# Fitting a helical minibinder to a PadR-family regulator

A helix lying against a β-strand cannot easily pair with its backbone, so recognition falls largely to side chains. At this site they face a chemically mixed surface, where acids and bases lie among threonines, prolines and aromatic rings on strands and flanking loops. The problem is to cover that surface without stranding its polar groups away from water.

The target was a PadR N-terminal domain-containing transcription regulator from Rubrobacteraceae: MREREAGRTTPRDIFIGEVKTRSIFPLLILHLVSKRPEYGNSLIRKIGELTGGVMSVSPNTVYPLLRRMEEKGYLTAEWEDPDTRSRRFYTITPRGREKYEEMRERFGEHLMRVKEAIEALQKEIYG

The starting design was a 63-residue minibinder: SPEERRRYRRFVRFAANLKEANGKDEELAAILERYKDASRRGDAAGALRAKREFMRVLRRKLQ

In silico complex, binder last:
Amino acid sequence: MREREAGRTTPRDIFIGEVKTRSIFPLLILHLVSKRPEYGNSLIRKIGELTGGVMSVSPNTVYPLLRRMEEKGYLTAEWEDPDTRSRRFYTITPRGREKYEEMRERFGEHLMRVKEAIEALQKEIYG
Amino acid sequence: SPEERRRYRRFVRFAANLKEANGKDEELAAILERYKDASRRGDAAGALRAKREFMRVLRRKLQ
């Protein structure tokens, strides 16, 4: 248990599938981008909101993940302004949509079990 | 140039993926055709103007 829970803090642990938290971030990115194009900073904000601040979400975690997902062909991106290169818009690709559906299927049951465990823990400690 | 061709392909793919994910938008499609036309003519300034317009219109539509 020790390595899995501690491993999310290193850059190499950003790769999809190594740690549950890192698996959740790629899923959330694909979910959000599948609905509309998104800026990187908007993704960071929205993931923070969706996780209720429980998970540490920072540019140092999200931007390397976005770069990797672009390299793997799940996302494409363009600068909002080609001259200033201030922000990049990300959109999902067909390969990214396929990956999103795969991740949804694999993690749907898992997410339900985590919800049940959290509820049980709350009841045990505070109920 | 090889770099210019890479930028062209990247933007055209971005626009195509945007259309597939969010549906066809006639205004954006027309701007993309202007970008392609300018690029074919070697009109770098025209292509850049069209790309800027594309991104400005896209931002407006996402508000």
């Amino acid at each position: 248990m020790r390595e899995r829970e501690a491993g999310r803090t290193t850059p190499r642990d950003i790769f999809i599938g190594e740690v549950k938290t890192r698996s959740i971030f790629p899923l959330l990115i694909l979910h959000l981008v599948s609905k509309r194009p998104e800026y990187g900073n908007s993704l960071i904000r929205k993931i923070g909101e969706l996780t209720g601040g429980v998970m540490s979400v920072s540019p140092n975690t999200v931007y390397p993940l976005l770069r990797r997902m672009e390299e793997k062909g799940y996302l494409t991106a363009e600068w909002e302004d080609p001259d200033t290169r201030s922000r990049r818009f990300y959109t999902i690709t067909p390969r990214g949509r396929e990956k999103y559906e795969e991740m949804r299927e694999r993690f749907g049951e898992h997410l339900m079990r985590v919800k049940e465990a959290i509820e049980a823990l709350q009841k045990e400690i505070y109920g | 140039s090889p770099e210019e061709r890479r930028r062209y392909r990247r933007f055209v793919r971005f626009a195509a993926n945007l259309k597939e994910a969010n549906g066809k938008d006639e205004e954006l499609a027309a701007i993309l055709e202007r970008y392609k036309d300018a690029s074919r003519r070697g009109d770098a300034a025209g292509a850049l103007r069209a790309k800027r317009e594309f991104m400005r219109v896209l931002r407006r539509k996402l508000q």

All structures and binding outcomes here were predicted by computer, and none was measured. The starting design had no reliably modelled position on the target. Each variant was made from, and compared with, the best design so far.

## 1. F14Y

Replacing F14 in the binder's first helix with tyrosine gave a poorer predicted binder. The change added only a hydroxyl to the ring, but neither version docked convincingly, so no contact could explain the difference.

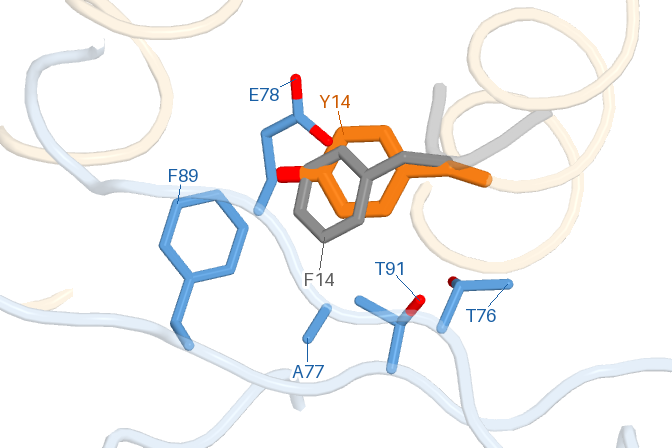
F14Y near target T76, E78 and F89, with the old side chain in gray, the new one in orange and target residues in blue. Dashes in these pictures mark polar contacts in a single prediction; the text goes by what most predictions agree on, which may be fewer bonds.

## 2. F14V and N22S

With F14V and N22S, both in helix 1, the modelled interaction got weaker. Both side chains shrank, and valine and serine are only modest helix formers. The binder still lacked a dependable placement, leaving the cause open.

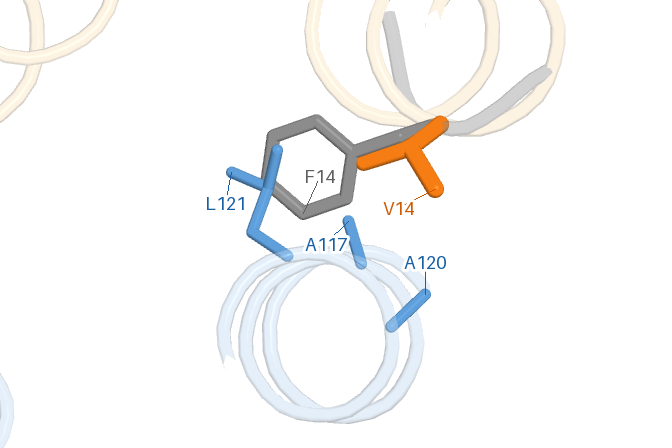
F14V near target A117, A120 and L121, with the old binder laid onto the new pose.

## 3. F11L and E20A

The helix 1 replacements F11L and E20A came out behind in the prediction. They removed an aromatic ring and a negative charge, but there was again no trustworthy interface to interpret. The starting design remained the best design so far.

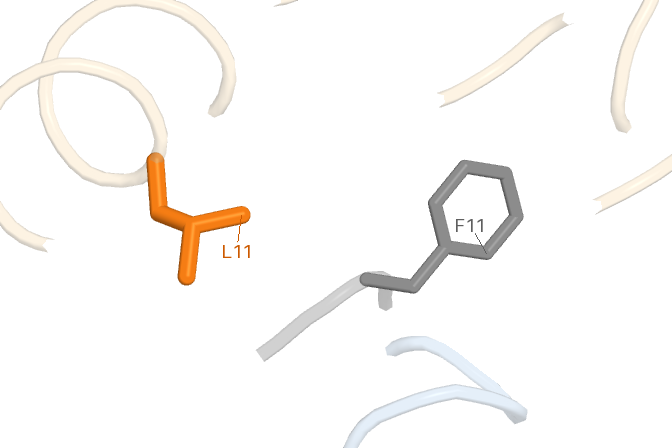
F11L with the old binder laid onto the new pose and no target residue close enough to draw.

## 4. K24P and K51H

Combining K24P, in a binder loop, with K51H, in helix 3, was predicted to boost binding greatly. A well-defined complex now appeared. H51 lay against target E78 and P82 and hydrogen-bonded to the backbone of target W79, whereas P24 had no lasting contact with the target.

Histidine offers a flat ring with polar nitrogens, so it can pack and form a directional bond at once, with less flexibility to give up than lysine. Proline may have helped by stiffening the loop, and this variant could not separate the two effects. Both replacements were carried forward.

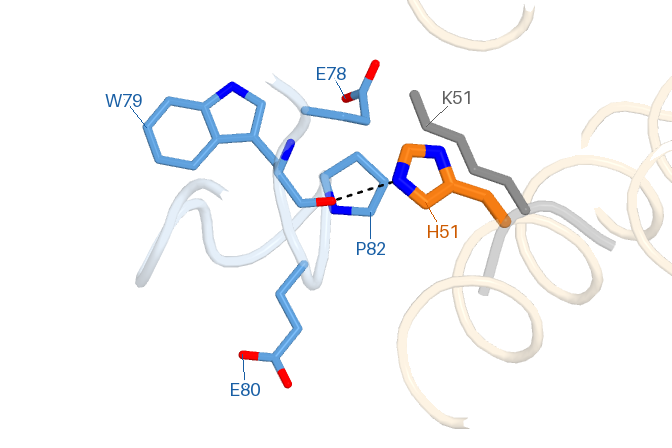
K51H beside target E78, W79, E80 and P82.

## 5. H51A

Cutting the new histidine back with H51A made the modelled interaction far weaker. Alanine could supply neither the ring that covered target E78 and P82 nor a side-chain bond to W79, and the docking became uncertain again. Since P24 was still present, the proline alone was evidently not enough.

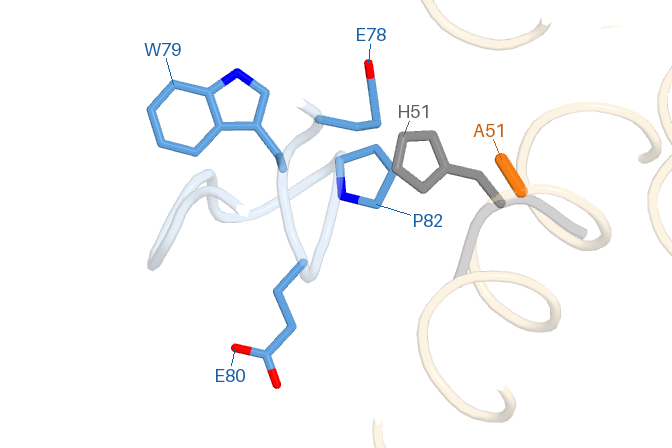
H51A beside target E78, W79, E80 and P82.

## 6. H51N

H51N, at the same helix 3 position, was predicted to diminish binding. Asparagine stayed against target P82 but lost the packing on E78 and the hydrogen bond to the W79 backbone. Its amide can sometimes mimic a histidine nitrogen, but here the reach and shape of the whole ring seemed to matter. H51 stayed.

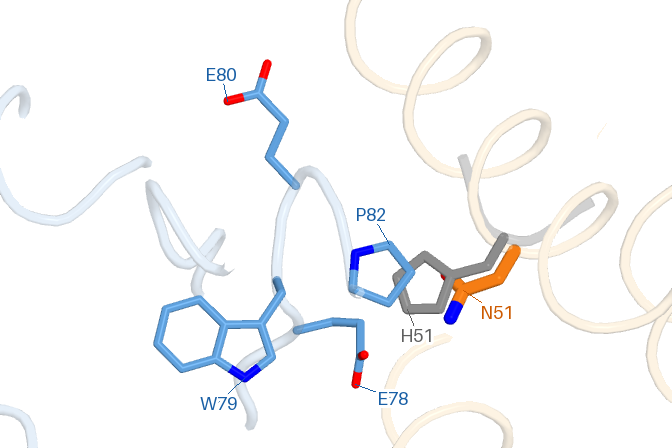
H51N beside target E78, W79, E80 and P82.

## 7. N22D

The helix 1 replacement N22D yielded a poorer predicted binder. N22 had only grazed target K35, R36, P37 and T91, while D22 settled against P37. An acid might look attractive near lysine and arginine, yet no salt bridge formed. The carboxylate may have given up some water without gaining a partner.

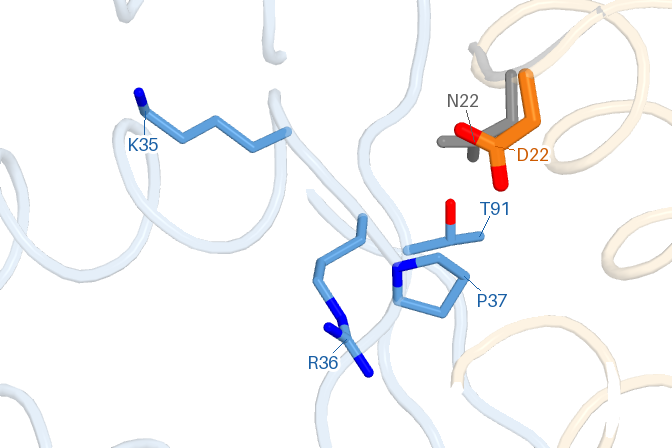
N22D near target K35, R36, P37 and T91.

## 8. M55F

With M55F in helix 3, the modelled interaction got stronger. Phenylalanine had the same target neighbours as methionine, E78, E80 and F89. A rigid ring probably fitted better against the glutamates' carbon chains and the aromatic F89.

Contacts also appeared elsewhere: binder F14 packed against target T76 and Y90, and binder R52 against target D81. That suggested closer seating of both helices, and F55 joined the best design so far.

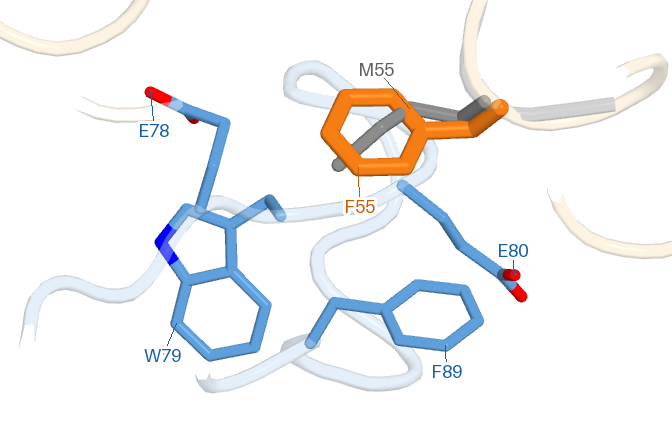
M55F among target E78, W79, E80 and F89.

## 9. L18F

Introducing phenylalanine in helix 1 with L18F came out behind in the prediction. F18 rested on target P37 as leucine had, but binder L58 lost its own contact with that proline. The larger ring may have crowded a patch that the leucines had shared comfortably.

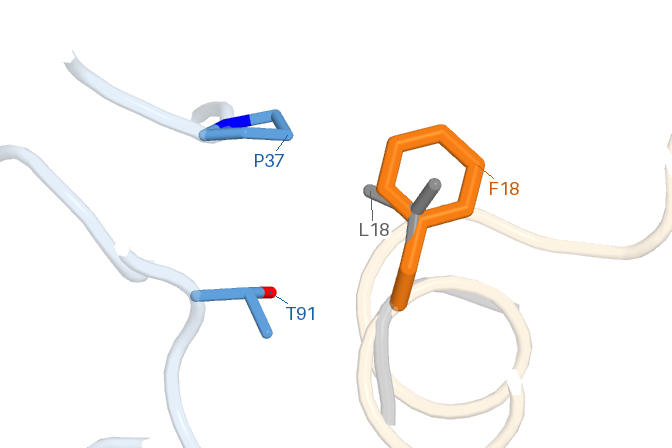
L18F near target P37 and T91.

## 10. L18A and L58Y

Pairing L18A in helix 1 with L58Y in helix 3 gave a much poorer predicted binder. Where L18 had packed on target P37, alanine only brushed P37 and T91. Y58 kept the contact with P37 but lost leucine's contact with target F89. Binder L48 also came away from target D83, and binder L62 from P37.

Shrinking one side chain apparently did not compensate for enlarging the other, although their individual costs remained unknown.

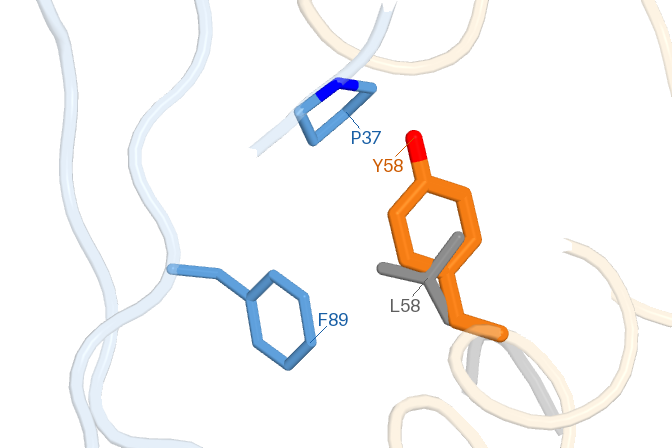
L58Y near target P37 and F89.

## 11. R52Y and F55N

The helix 3 pair R52Y and F55N was predicted to diminish binding sharply. R52 had formed salt bridges with target D81 and D83, and F55 had covered target E78, E80 and F89. Afterwards the binder had no reliable placement. Tyrosine lacks the charge to complement that acidic loop, and asparagine offers little nonpolar surface, so either loss could have contributed.

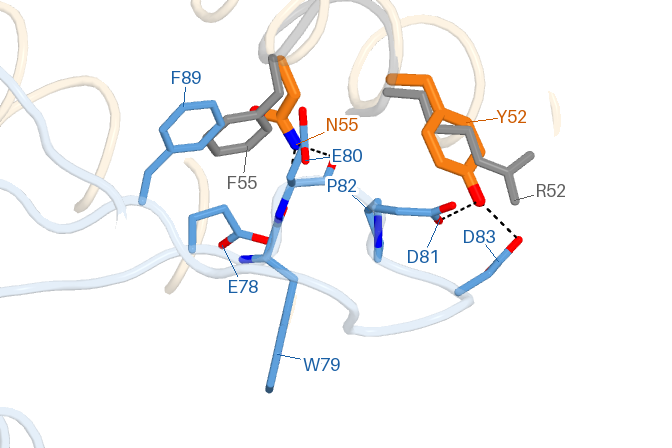
R52Y and F55N beside target E78, W79, E80, D81, P82, D83 and F89.

## 12. R7K and N22D

When R7K accompanied N22D in helix 1, the modelled interaction weakened. Neither arginine nor lysine at position 7 held a persistent target contact. In the design carrying F55, N22 hydrogen-bonded to the backbone of target K35, whereas D22 merely skimmed K35, R36 and P37.

Asparagine can donate a hydrogen bond and ionized aspartate cannot. That could explain the loss and agreed with the result for N22D alone, though an effect of R7K could not be excluded.

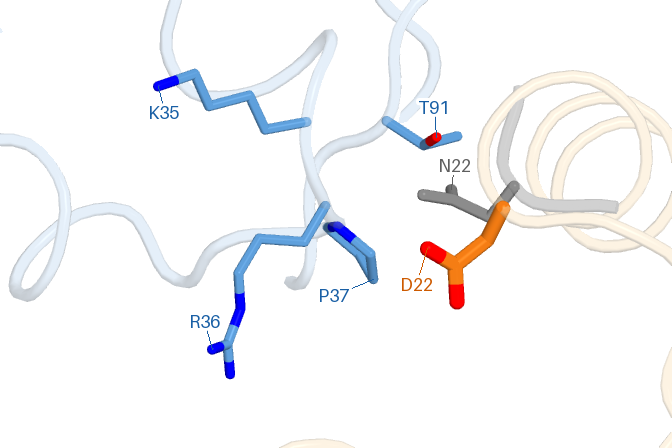
N22D near target K35, R36, P37 and T91.

## 13. F11W and L62V

F11W in helix 1, together with L62V near the end of helix 3, fell far behind in the prediction. W11 packed on target E78, as F11 had. V62 preserved the backbone hydrogen bond to target R36 and the contacts with P37 and F89, but no longer packed against R36. Binder L48 also lost target D83.

Valine's shorter reach or tryptophan's bulk may have shifted the binder, but these modest contact changes did not fully explain so large a drop.

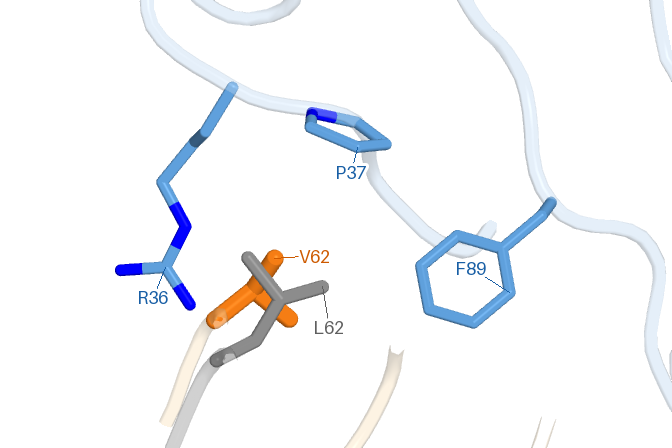
L62V near target R36, P37 and F89.

## 14. L58Y and L62Y

Placing tyrosines in helix 3 with L58Y and L62Y made the modelled interaction much weaker. Y58 again touched target P37 without F89. Y62 hardly met target R36, giving up leucine's packing on R36, P37 and F89 along with the backbone hydrogen bond.

Farther away, binder R13, F14 and L48 lost contact with target T76, Y90 and D83, respectively. The long, polar-tipped rings together may have levered the binder away from the surface.

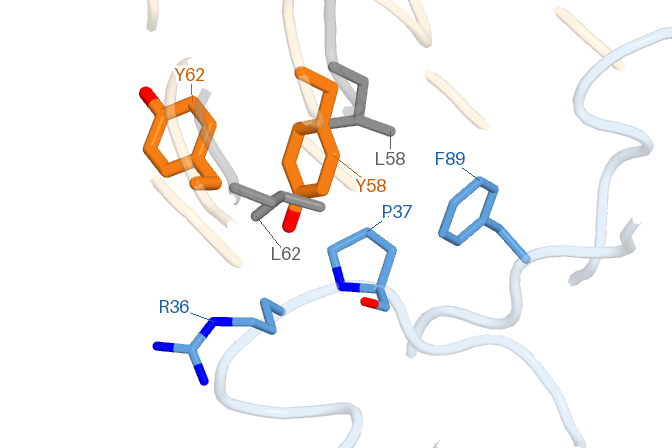
L58Y and L62Y near target R36, P37 and F89.

## 15. F14Q and H51L

F14Q in helix 1 and H51L in helix 3 produced a far poorer predicted binder. F14 had spread across target T76, A77, E78, F89, Y90 and T91, while H51 had packed on E78 and P82 and bonded to the W79 backbone. With both replaced, no convincing complex remained.

Glutamine lacks a broad aromatic face, and leucine's side chain cannot hydrogen-bond. Changing H51 alone had already proved costly, so the share due to F14Q was uncertain.

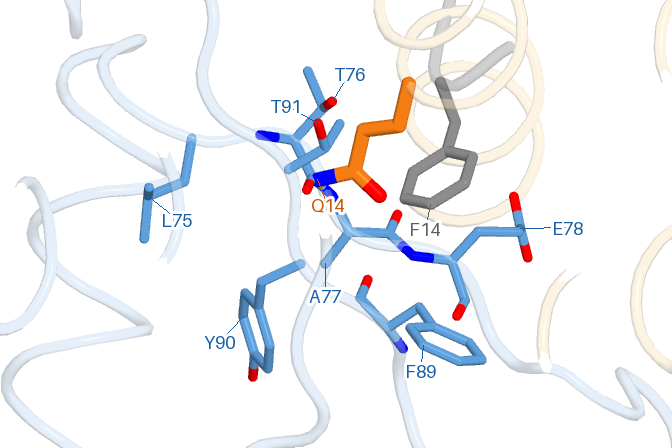
F14Q near target T76, E78, F89 and T91, with the variant laid onto the earlier design's pose.

## 16. R7Q and N17V

R7Q and N17V, both in helix 1, came out ahead in the prediction. N17 had packed only on target T93, whereas V17 also reached T76 and T91, plausibly because its methyl groups suited those of the threonines. Q7 lightly touched target E78 and P82, where arginine had made no consistent contact.

Binder R59 gained a hydrogen bond to target Y39, although binder R13 left target T76 and binder R10 approached the like-charged target R85. Valine offered the more direct explanation, but neither replacement was tested alone. Both were kept.

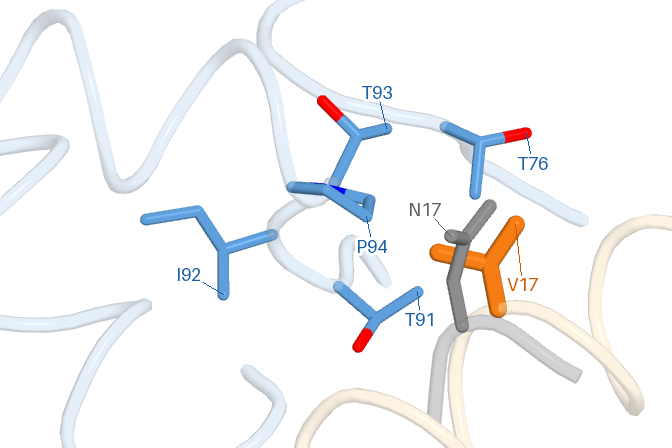
N17V near target T76, T91, I92, T93 and P94.

## What this target wants from a binder

The best design overall carried R7Q, N17V, K24P, K51H and M55F. It was a far better predicted binder than the start, with a confidently modelled interface.

Its sequence was: SPEERRQYRRFVRFAAVLKEANGPDEELAAILERYKDASRRGDAAGALRAHREFFRVLRRKLQ

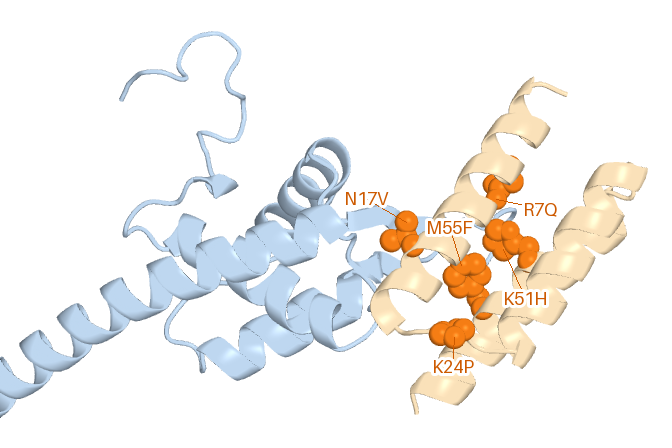
The whole final complex, with the target in pale blue, the binder in pale orange and side chains that differ from the start as orange spheres.

The predictions favored nonpolar packing from helices 1 and 3, bordered by well-placed polar groups. The clearest preferences were histidine at binder position 51, bonding to the target's W79 backbone, and phenylalanine at 55, against target E78, E80 and F89. Binder F14 covered the neighbouring strands and V17 the threonines, while leucines at 18, 58 and 62 enclosed target P37.

Around this core, binder arginines paired with target acids: R10 with E78, R52 with D81 and D83, and R59 with E80. Their individual contributions were not isolated. At position 22, the predictions preferred a neutral amide to an acid.

They argued against exchanging H51 for a smaller residue, putting bulky aromatics in place of the leucines around target P37, or giving up the charge at 52 together with the ring at 55. Shortening those leucines also looked unfavorable, though that evidence came only from paired replacements.